Tuning an antibody Fv against a Burkholderia short-chain dehydrogenase

The surface this antibody Fv covers, on a short-chain dehydrogenase from Burkholderia sp. ABCPW 14, consists of largely hydrophobic helical faces, a connecting loop and an exposed glutamate. All structures and binding changes here are computed predictions, not measurements.

Target sequence, possibly one domain of the protein: MLNGKGIIVNTTTQSNEKDAPHVALPVDLRDWFAGKAMNAAMNAAMMTFKPSSIAIYASMSKVIAEVAYIVADAMLKARDQ

Starting Fv: VH: QVQLVQSGAEVKKPGSSVKVSCKASGGSIRYHFISWVRQAPGQGLEWMGWIIPKHGTTNYAQKFQGRVIITADESSNTAYMELNSLKSEDTAVYYCAKGENYLLKLILGLDDSRSVIWGQGTMVTVSS VL: DIVLTQTPLSLPVSLGDQASISCRSSQSLLARNGNTFLHWYLQKPGQSPKLLIYKASNRASGVPDRFSGSGSGTDFTLKISRVEAEDLGVYFCSQDIDFPLVTFGAGTKLELK

In silico complex, binder last:
Amino acid sequence: MLNGKGIIVNTTTQSNEKDAPHVALPVDLRDWFAGKAMNAAMNAAMMTFKPSSIAIYASMSKVIAEVAYIVADAMLKARDQ
Amino acid sequence: QVQLVQSGAEVKKPGSSVKVSCKASGGSIRYHFISWVRQAPGQGLEWMGWIIPKHGTTNYAQKFQGRVIITADESSNTAYMELNSLKSEDTAVYYCAKGENYLLKLILGLDDSRSVIWGQGTMVTVSS
Amino acid sequence: DIVLTQTPLSLPVSLGDQASISCRSSQSLLARNGNTFLHWYLQKPGQSPKLLIYKASNRASGVPDRFSGSGSGTDFTLKISRVEAEDLGVYFCSQDIDFPLVTFGAGTKLELK
């Protein structure tokens, strides 16, 4: 059973399921969404800024990663609505 | 609506420092680029640098690297620009500008240039 | 760094004239996404700069349609079809494709003859 960041539904309890199937992802869903957002951000920068600027953009990786997880959390919230 | 209000005019001696404040109302600075631009009397606009307040990340124009310090205080919704080792050629009006949302620009690749607004400017006079 | 060269530096006009201001960039301002990262500001006497045109040809909110921007790549033009007194001031072009840097042209002063 993966943790709550992955996709495993272990139902121990409201119904008496003996062999509940579980579905595992190889990566936490939040981390998966953040990875997609990181990739989209790098692609957007490549399409927006001149090539010599990309190294400077990439050096802001801590800022980009935080923003990517903000997007990931918004996607998780929207998914659960 | 968003407004930027800057601190009042200052008269400084050569070799001293000045710190100009830029308080935003009607919207948070947290997720925006905040830029500082100066204009000497009768001259053009000269970009000094920007900050992302949430992170404190700054970028400075090479000309000002080592003399300018841009900071922000999210709790007071205020950005600051400090210029050290003042010279007479630093006599100028100093503007802050609230730029684009960095989340939109850096992650989504969106350009929201319409949201750029400027403060009223702060005259800094450096004379002996 | 990208250099923006404005011509003329001073443009004397009579009210009602057509005015044309040029901005030339040392490098292309056309991004791969098809956007052109050239912007125009107007600074009226005693005021802060205000956005006039963004991405070469788009008027900012509240800007009259007598203002138009054109050009691509490295050569850009701002036109005013009929100059009014409120249009007097200094016009600046600006680029922001050279992240993180922002640069401005030297300015064009639109003034009465």
């Amino acid at each position: 059973m993966l943790n709550g960041k992955g996709i495993i539904v272990n139902t121990t309890t409201q119904s008496n399921e003996k062999d509940a199937p579980h579905v595992a992802l190889p990566v936490d869903l939040r981390d998966w969404f953040a990875g997609k957002a990181m990739n989209a951000a790098m692609n957007a920068a490549m399409m927006t800024f001149k090539p010599s600027s990309i190294a400077i953009y990439a050096s802001m990786s801590k800022v980009i990663a935080e923003v990517a997880y903000i997007v990931a959390d918004a996607m998780l919230k929207a998914r659960d609505q | 609506q968003v407004q930027l209000v800057q601190s009042g005019a200052e008269v400084k001696k050569p070799g001293s420092s000045v710190k100009v404040s830029c308080k935003a109302s009607g919207g948070s600075i947290r997720y925006h680029f905040i830029s500082w631009v100066r204009q000497a009397p009768g001259q053009g606009l000269e970009w000094m640098g920007w900050i992302i307040p949430k992170h404190g990340t700054t970028n400075y124009a090479q000309k000002f690297q080592g003399r300018v310090i841009i900071t922000a205080d999210e709790s007071s919704n205020t950005a600051y620009m400090e210029l050290n080792s003042l010279k007479s050629e630093d006599t100028a009006v100093y503007y802050c500008a609230k730029g684009e949302n960095y989340l939109l620009k850096l992650i989504l690749g969106l350009d929201d240039s319409r949201s750029v607004i400027w403060g009223q400017g702060t005259m800094v006079t450096v004379s002996s | 760094d990208i250099v923006l060269t404005q011509t003329p530096l001073s443009l004397p006009v009579s009210l009602g004239d057509q005015a044309s201001i040029s901005c030339r960039s040392s490098q292309s301002l056309l991004a791969r996404n098809g956007n052109t990262f050239l912007h125009w500001y107007l600074q009226k006497p005693g005021q802060s700069p205000k956005l006039l045109i963004y991405k070469a040809s788009n008027r900012a909110s509240g800007v009259p349609d007598r203002f138009s921007g054109s050009g691509s790549g490295t050569d850009f033009t701002l036109k005013i079809s009929r100059v009014e007194a409120e249009d007097l001031g200094v016009y600046f072009c600006s680029q922001d494709i050279d992240f993180p840097l922002v640069t401005f042209g030297a300015g064009t002063k639109l003034e009465l003859k």

Numbering is sequential along each chain. Binder residues are marked VH or VL, and unmarked residues belong to the target. Each step is made on, and compared with, the reference: the best design so far, initially the starting Fv.

Q: What does VL N33T do in CDR-L1?

A: It is predicted to be harmless. Asparagine packs on M47, shares a backbone hydrogen bond with it and also hydrogen-bonds to T48. Threonine keeps both M47 contacts and loses the T48 bond, which therefore seems dispensable. The reference stays.

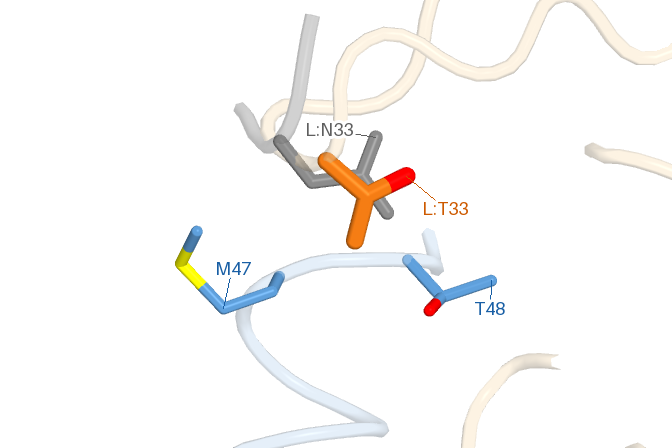
VL N33T beside M47 and T48, with the old side chain gray, the new one orange and target residues blue. Throughout, dashed lines are the polar contacts of just the one model drawn; a bond that most other predictions lack is treated as absent in the text.

Q: What happens when CDR-H3 takes VH G109R?

A: Predicted binding is about the same. Glycine only grazes A44, whereas arginine reaches T48 and F49. The VL N33 hydrogen bond to T48 disappears, and the mutation is not kept.

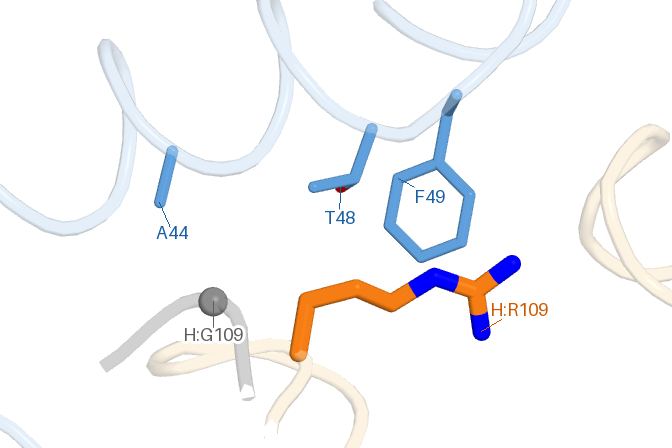
VH G109R near A44, T48 and F49.

Q: How does VH G109Y compare at the same position?

A: It comes out level in the prediction. Tyrosine packs on A44, T48 and F49, and VH T57 gains a contact with M60. There is evidently room for a large side chain, but filling it earns nothing, so glycine remains.

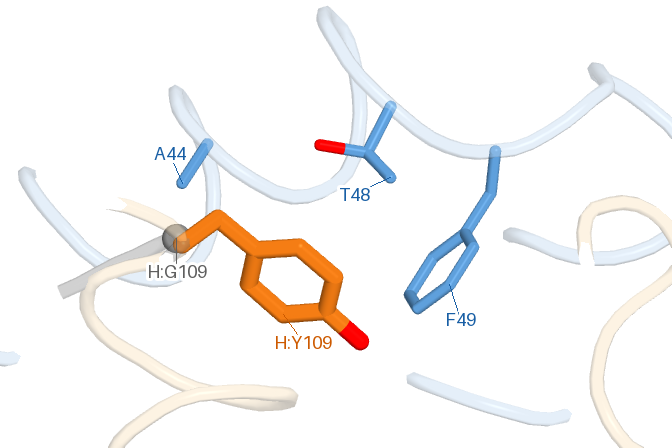
VH G109Y near A44, T48 and F49.

Q: What follows from lengthening a CDR-L3 acid with VL D96E?

A: The mutation is expected neither to help nor to hurt. Aspartate just brushes F49, and glutamate finds no lasting partner, suggesting a peripheral position. VH Y102 also comes off V67. The reference is unchanged.

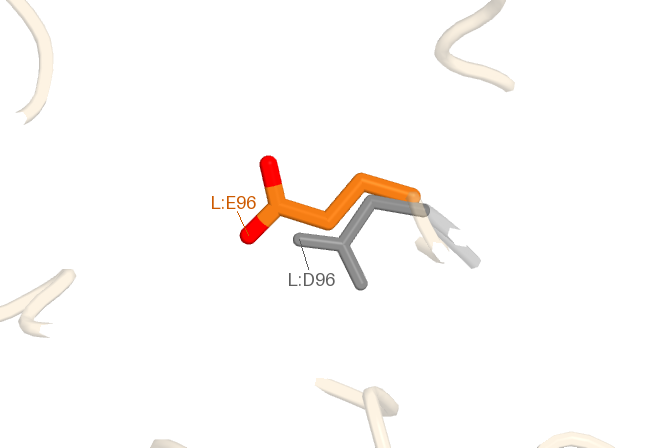
Close-up of VL D96E.

Q: What is the effect of VH L103Y in CDR-H3?

A: The variant is an equally good predicted binder. Leucine lies against the helix at V67 and I70, while tyrosine holds only V67. Leucine stays, though its I70 contact appears to matter little.

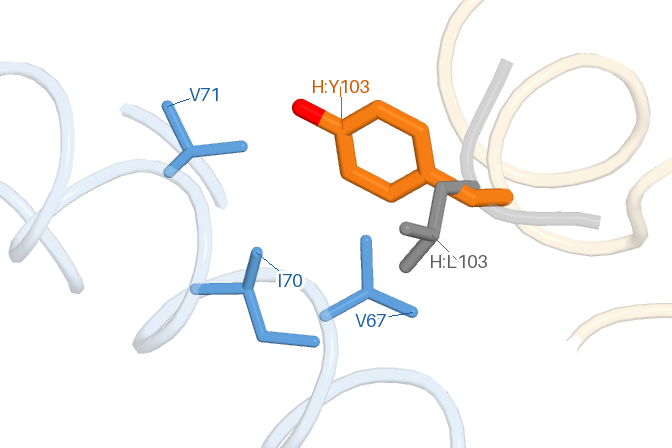
VH L103Y alongside V67, I70 and V71.

Q: How does VL R32N fare in CDR-L1?

A: It roughly ties in the prediction, although the variant's pose is uncertain. Arginine packs on M47 and forms a backbone-to-backbone hydrogen bond with it. Asparagine could in principle make the same bond, but its contacts cannot be read reliably. Arginine is retained.

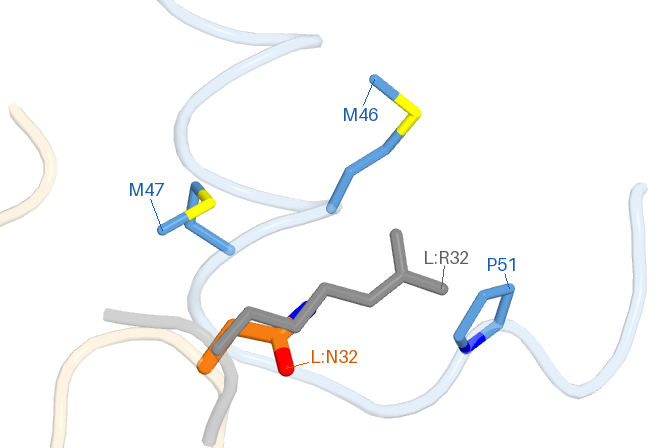
VL R32N near M46, M47 and P51.

Q: What does VH Y31R change in CDR-H1?

A: Predicted binding is stronger. Tyrosine rests on I70, whereas arginine packs on E66 and forms a salt bridge with it. Pairing a positive charge with this acid plausibly explains the gain, though other contacts move too: VL F99 gains I56, and VH Y102 and VH L103 leave V67. This design becomes the reference.

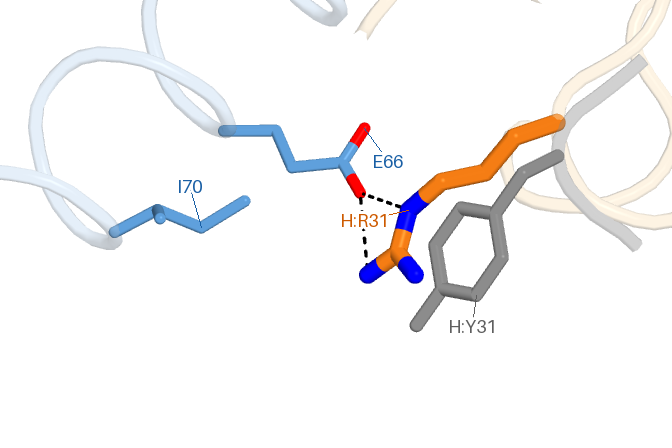
VH Y31R near E66 and I70, with the old binder laid onto the new pose.

Q: What comes of shortening a CDR-H3 side chain with VH L106V?

A: The mutation is predicted to be harmless. In the current reference, leucine packs on A45 and V67; valine meets T48 instead, and the pose shifts. VH R31 and VH K54 lose their salt bridges to E66, while VH T57 hydrogen-bonds to it, VH W50 reaches V63 and VH H55 reaches I70. The losses and gains may cancel, and leucine stays.

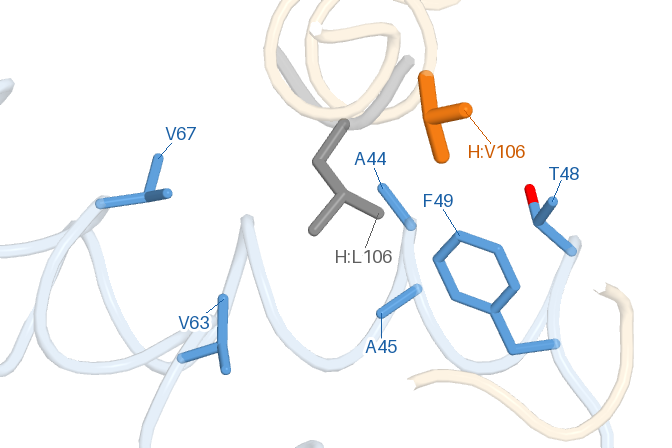
VH L106V among A45, T48, F49 and V67.

Q: What happens with VH I52F in CDR-H2?

A: It comes out behind in the prediction and is dropped. Isoleucine makes only glancing contact with V63, and the phenylalanine variant cannot be placed reliably. A rigid ring may be too bulky here, but the contacts do not establish that.

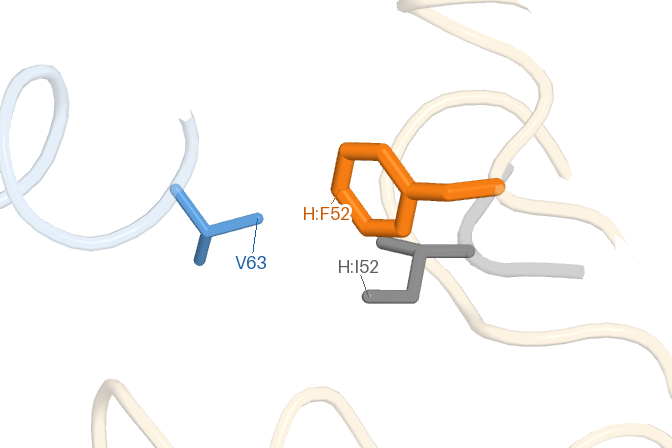
VH I52F next to V63.

Q: How does the reference respond to VH R31F?

A: The variant is a poorer predicted binder, with an uncertain pose. Phenylalanine cannot replace arginine's salt bridge to E66. Both aromatic residues tried here trail arginine, suggesting that a flexible, positive side chain suits this spot better than a ring. Arginine stays.

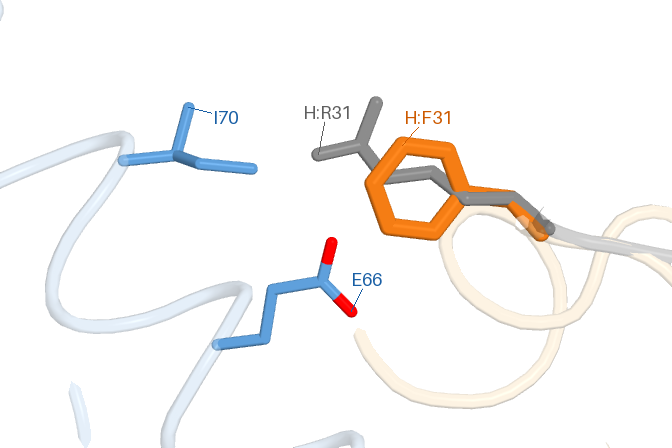
VH R31F near E66 and I70, with the variant laid onto the earlier design's pose.

Q: What does removing a CDR-H2 side chain with VH H55G do?

A: Predicted binding hardly moves. Histidine packs on K62, V63 and E66 and hydrogen-bonds to E66; glycine bonds to that acid through its backbone. The pose shifts, breaking both E66 salt bridges but bringing VH W50 onto V63, VH I52 onto E66 and VH T57 onto K62. Neighbors seem able to compensate for the histidine. The reference stands.

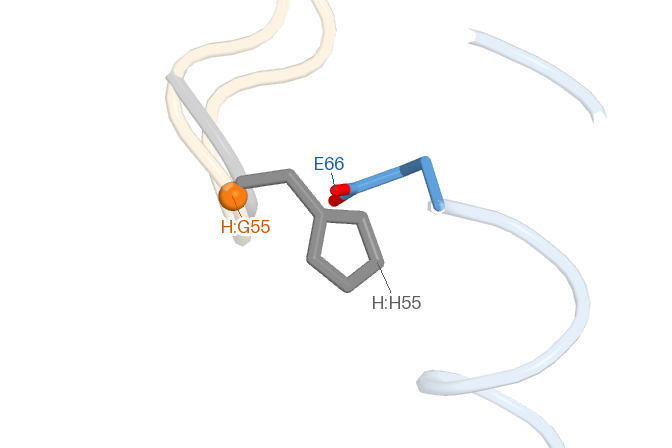
VH H55G beside E66, with the old binder laid onto the new pose.

Q: What do VH H55D and VH L106I do together?

A: The pair is expected to hurt and is discarded. The reference has histidine bonded to E66 and leucine on A45 and V67, while the variant has no dependable pose. Aspartate could repel E66, and isoleucine's branching could disturb CDR-H3, but neither mutation is tested alone.

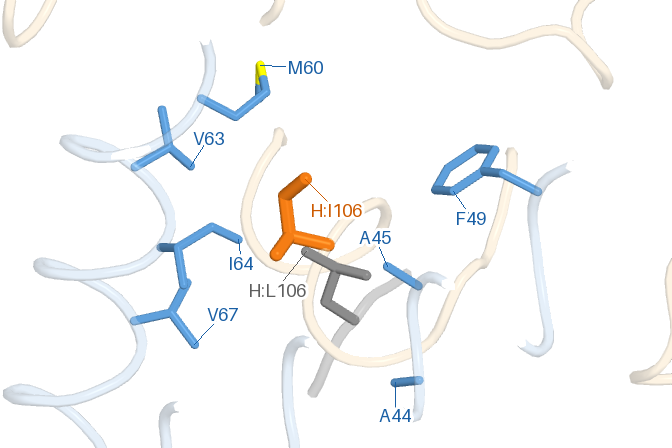
VH L106I near A45, F49, V63 and V67.

Q: How does VH H55M fare?

A: It is predicted to be helpful and becomes the reference. Methionine gives up histidine's hydrogen bond and its K62 and V63 contacts, and lies along E66 and I70. As the pose shifts, VH T57 hydrogen-bonds to E66, VH W50 meets V63 and VH Y102 meets F49. Both E66 salt bridges vanish, so they are not essential in this arrangement. Glycine also shifts the pose but brings no gain, which suggests that methionine's flexible, nonpolar reach along the helix makes the difference.

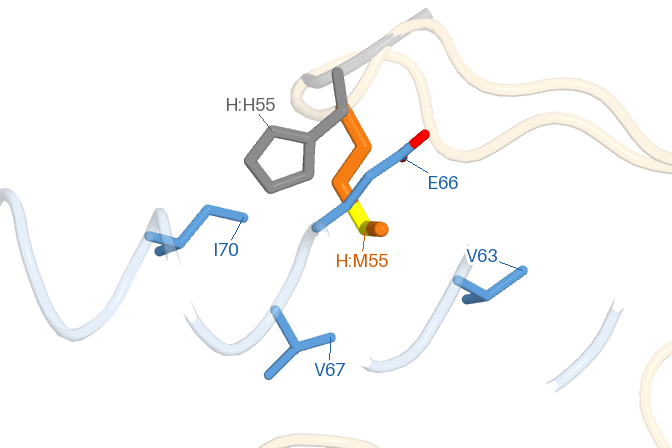
VH H55M near V63, E66, V67 and I70, with the old binder laid onto the new pose.

Q: What is the effect of adding a hydroxyl in CDR-L3 with VL F99Y?

A: Predicted binding is much weaker, and phenylalanine stays. Its ring sits among F49, M60 and V63, a hydrophobic cluster joining the target's loop and helix. The tyrosine variant has no trustworthy pose, but a hydroxyl would plausibly be crowded or left without a polar partner there.

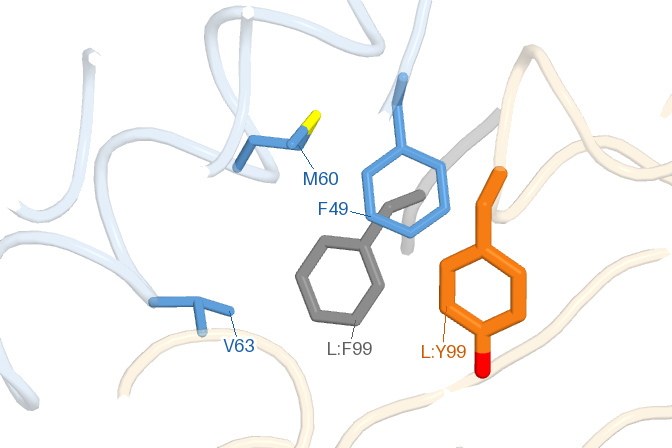
VL F99Y among F49, M60 and V63.

Q: And what about VL F99L?

A: It comes out far behind in the prediction and is also dropped. Leucine is hydrophobic, but smaller and not flat, so it may fail to span F49, M60 and V63. The pose is again uncertain. Together, the two variants suggest that this site needs phenylalanine's shape as well as its nonpolar character.

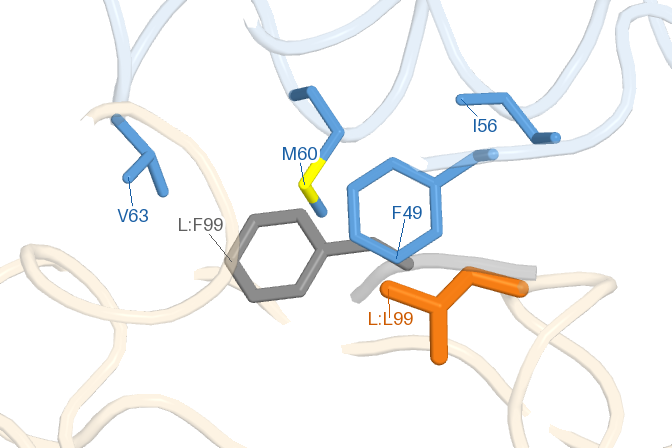
VL F99L among F49, I56, M60 and V63.

Q: What happens when VH Y102K and VH L104H are combined in CDR-H3?

A: The combination is predicted to be harmful and is not kept. Tyrosine packs on F49, while lysine makes no stable contact. Histidine packs on V67 and I70, where leucine only skims V67 and V71. VH L103 trades F49 for V63, VH M55 leaves I70 and VH T57 loses its E66 bond. More polar residues may suit this hydrophobic face poorly, though the blame cannot be divided.

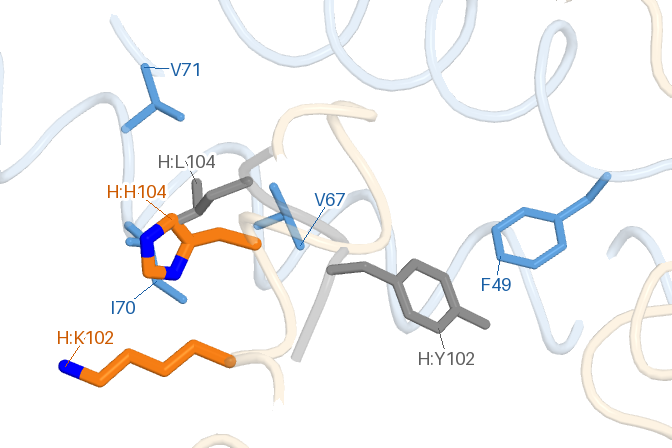
VH Y102K and VH L104H near F49, V67, I70 and V71.

Q: What results from VH L103I in CDR-H3 together with VL F37R in CDR-L1?

A: The variant is a better predicted binder and becomes the reference. Leucine packs on F49 and V67, but isoleucine has no persistent contact. Arginine keeps phenylalanine's T48 contact and adds F49, where its positive group could favor the aromatic ring. VH M55 and VH Y102 gain V67 and VH K105 gains F49, while VH Y102 leaves F49, VH L106 leaves T48 and VH I107 leaves A41. The benefit may come from this repacking, and neither mutation can be credited alone.

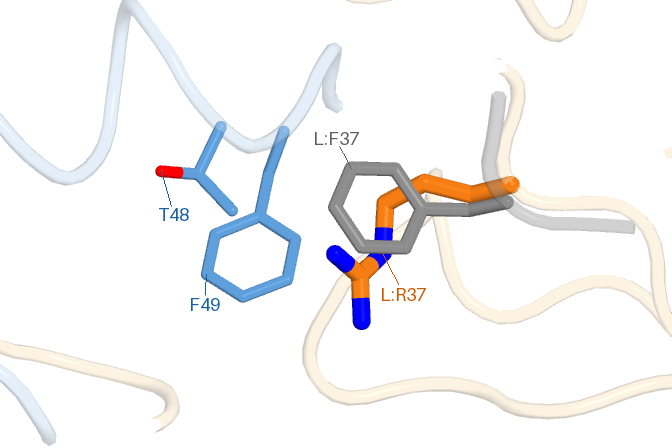
VL F37R beside T48 and F49.

The best design overall carries VH Y31R, VH H55M, VH L103I and VL F37R. Its predicted binding is much stronger than that of the starting Fv, and its modelled interface is moderately confident.

Final Fv: VH: QVQLVQSGAEVKKPGSSVKVSCKASGGSIRRHFISWVRQAPGQGLEWMGWIIPKMGTTNYAQKFQGRVIITADESSNTAYMELNSLKSEDTAVYYCAKGENYILKLILGLDDSRSVIWGQGTMVTVSS VL: DIVLTQTPLSLPVSLGDQASISCRSSQSLLARNGNTRLHWYLQKPGQSPKLLIYKASNRASGVPDRFSGSGSGTDFTLKISRVEAEDLGVYFCSQDIDFPLVTFGAGTKLELK

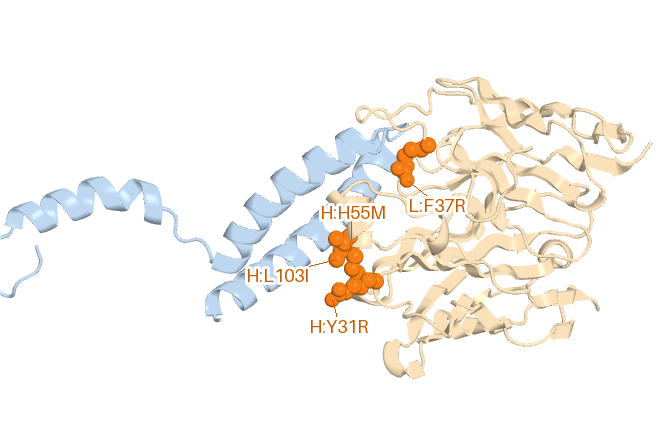
The final complex, with the target pale blue, the binder pale orange and side chains that differ from the start as orange spheres.

For this target, the predictions most clearly favor phenylalanine at VL 99, against F49, M60 and V63. Along the helix they favor nonpolar or aromatic cover: VH M55 on E66, V67 and I70, VH W50 on V63, and VH Y102 and VH I107 on V67. VH T57 gives E66 a hydrogen bond. Arginine is preferred to a ring at VH 31, although its salt bridge does not survive into the final pose.

The target's loop region is held by backbone hydrogen bonds from VL R32 and VL N33 to M47 and from VL L30 and VL I97 to K50, with VL D98 bonding to S52. Long side chains at VL R37, VH K105 and VH L106 cover F49.

The predictions argue against tyrosine or leucine at VL 99, phenylalanine at VH 31 or VH 52, and the pairs VH H55D with VH L106I and VH Y102K with VH L104H. Simply adding bulk and contacts, as at VH 109, brings no predicted reward.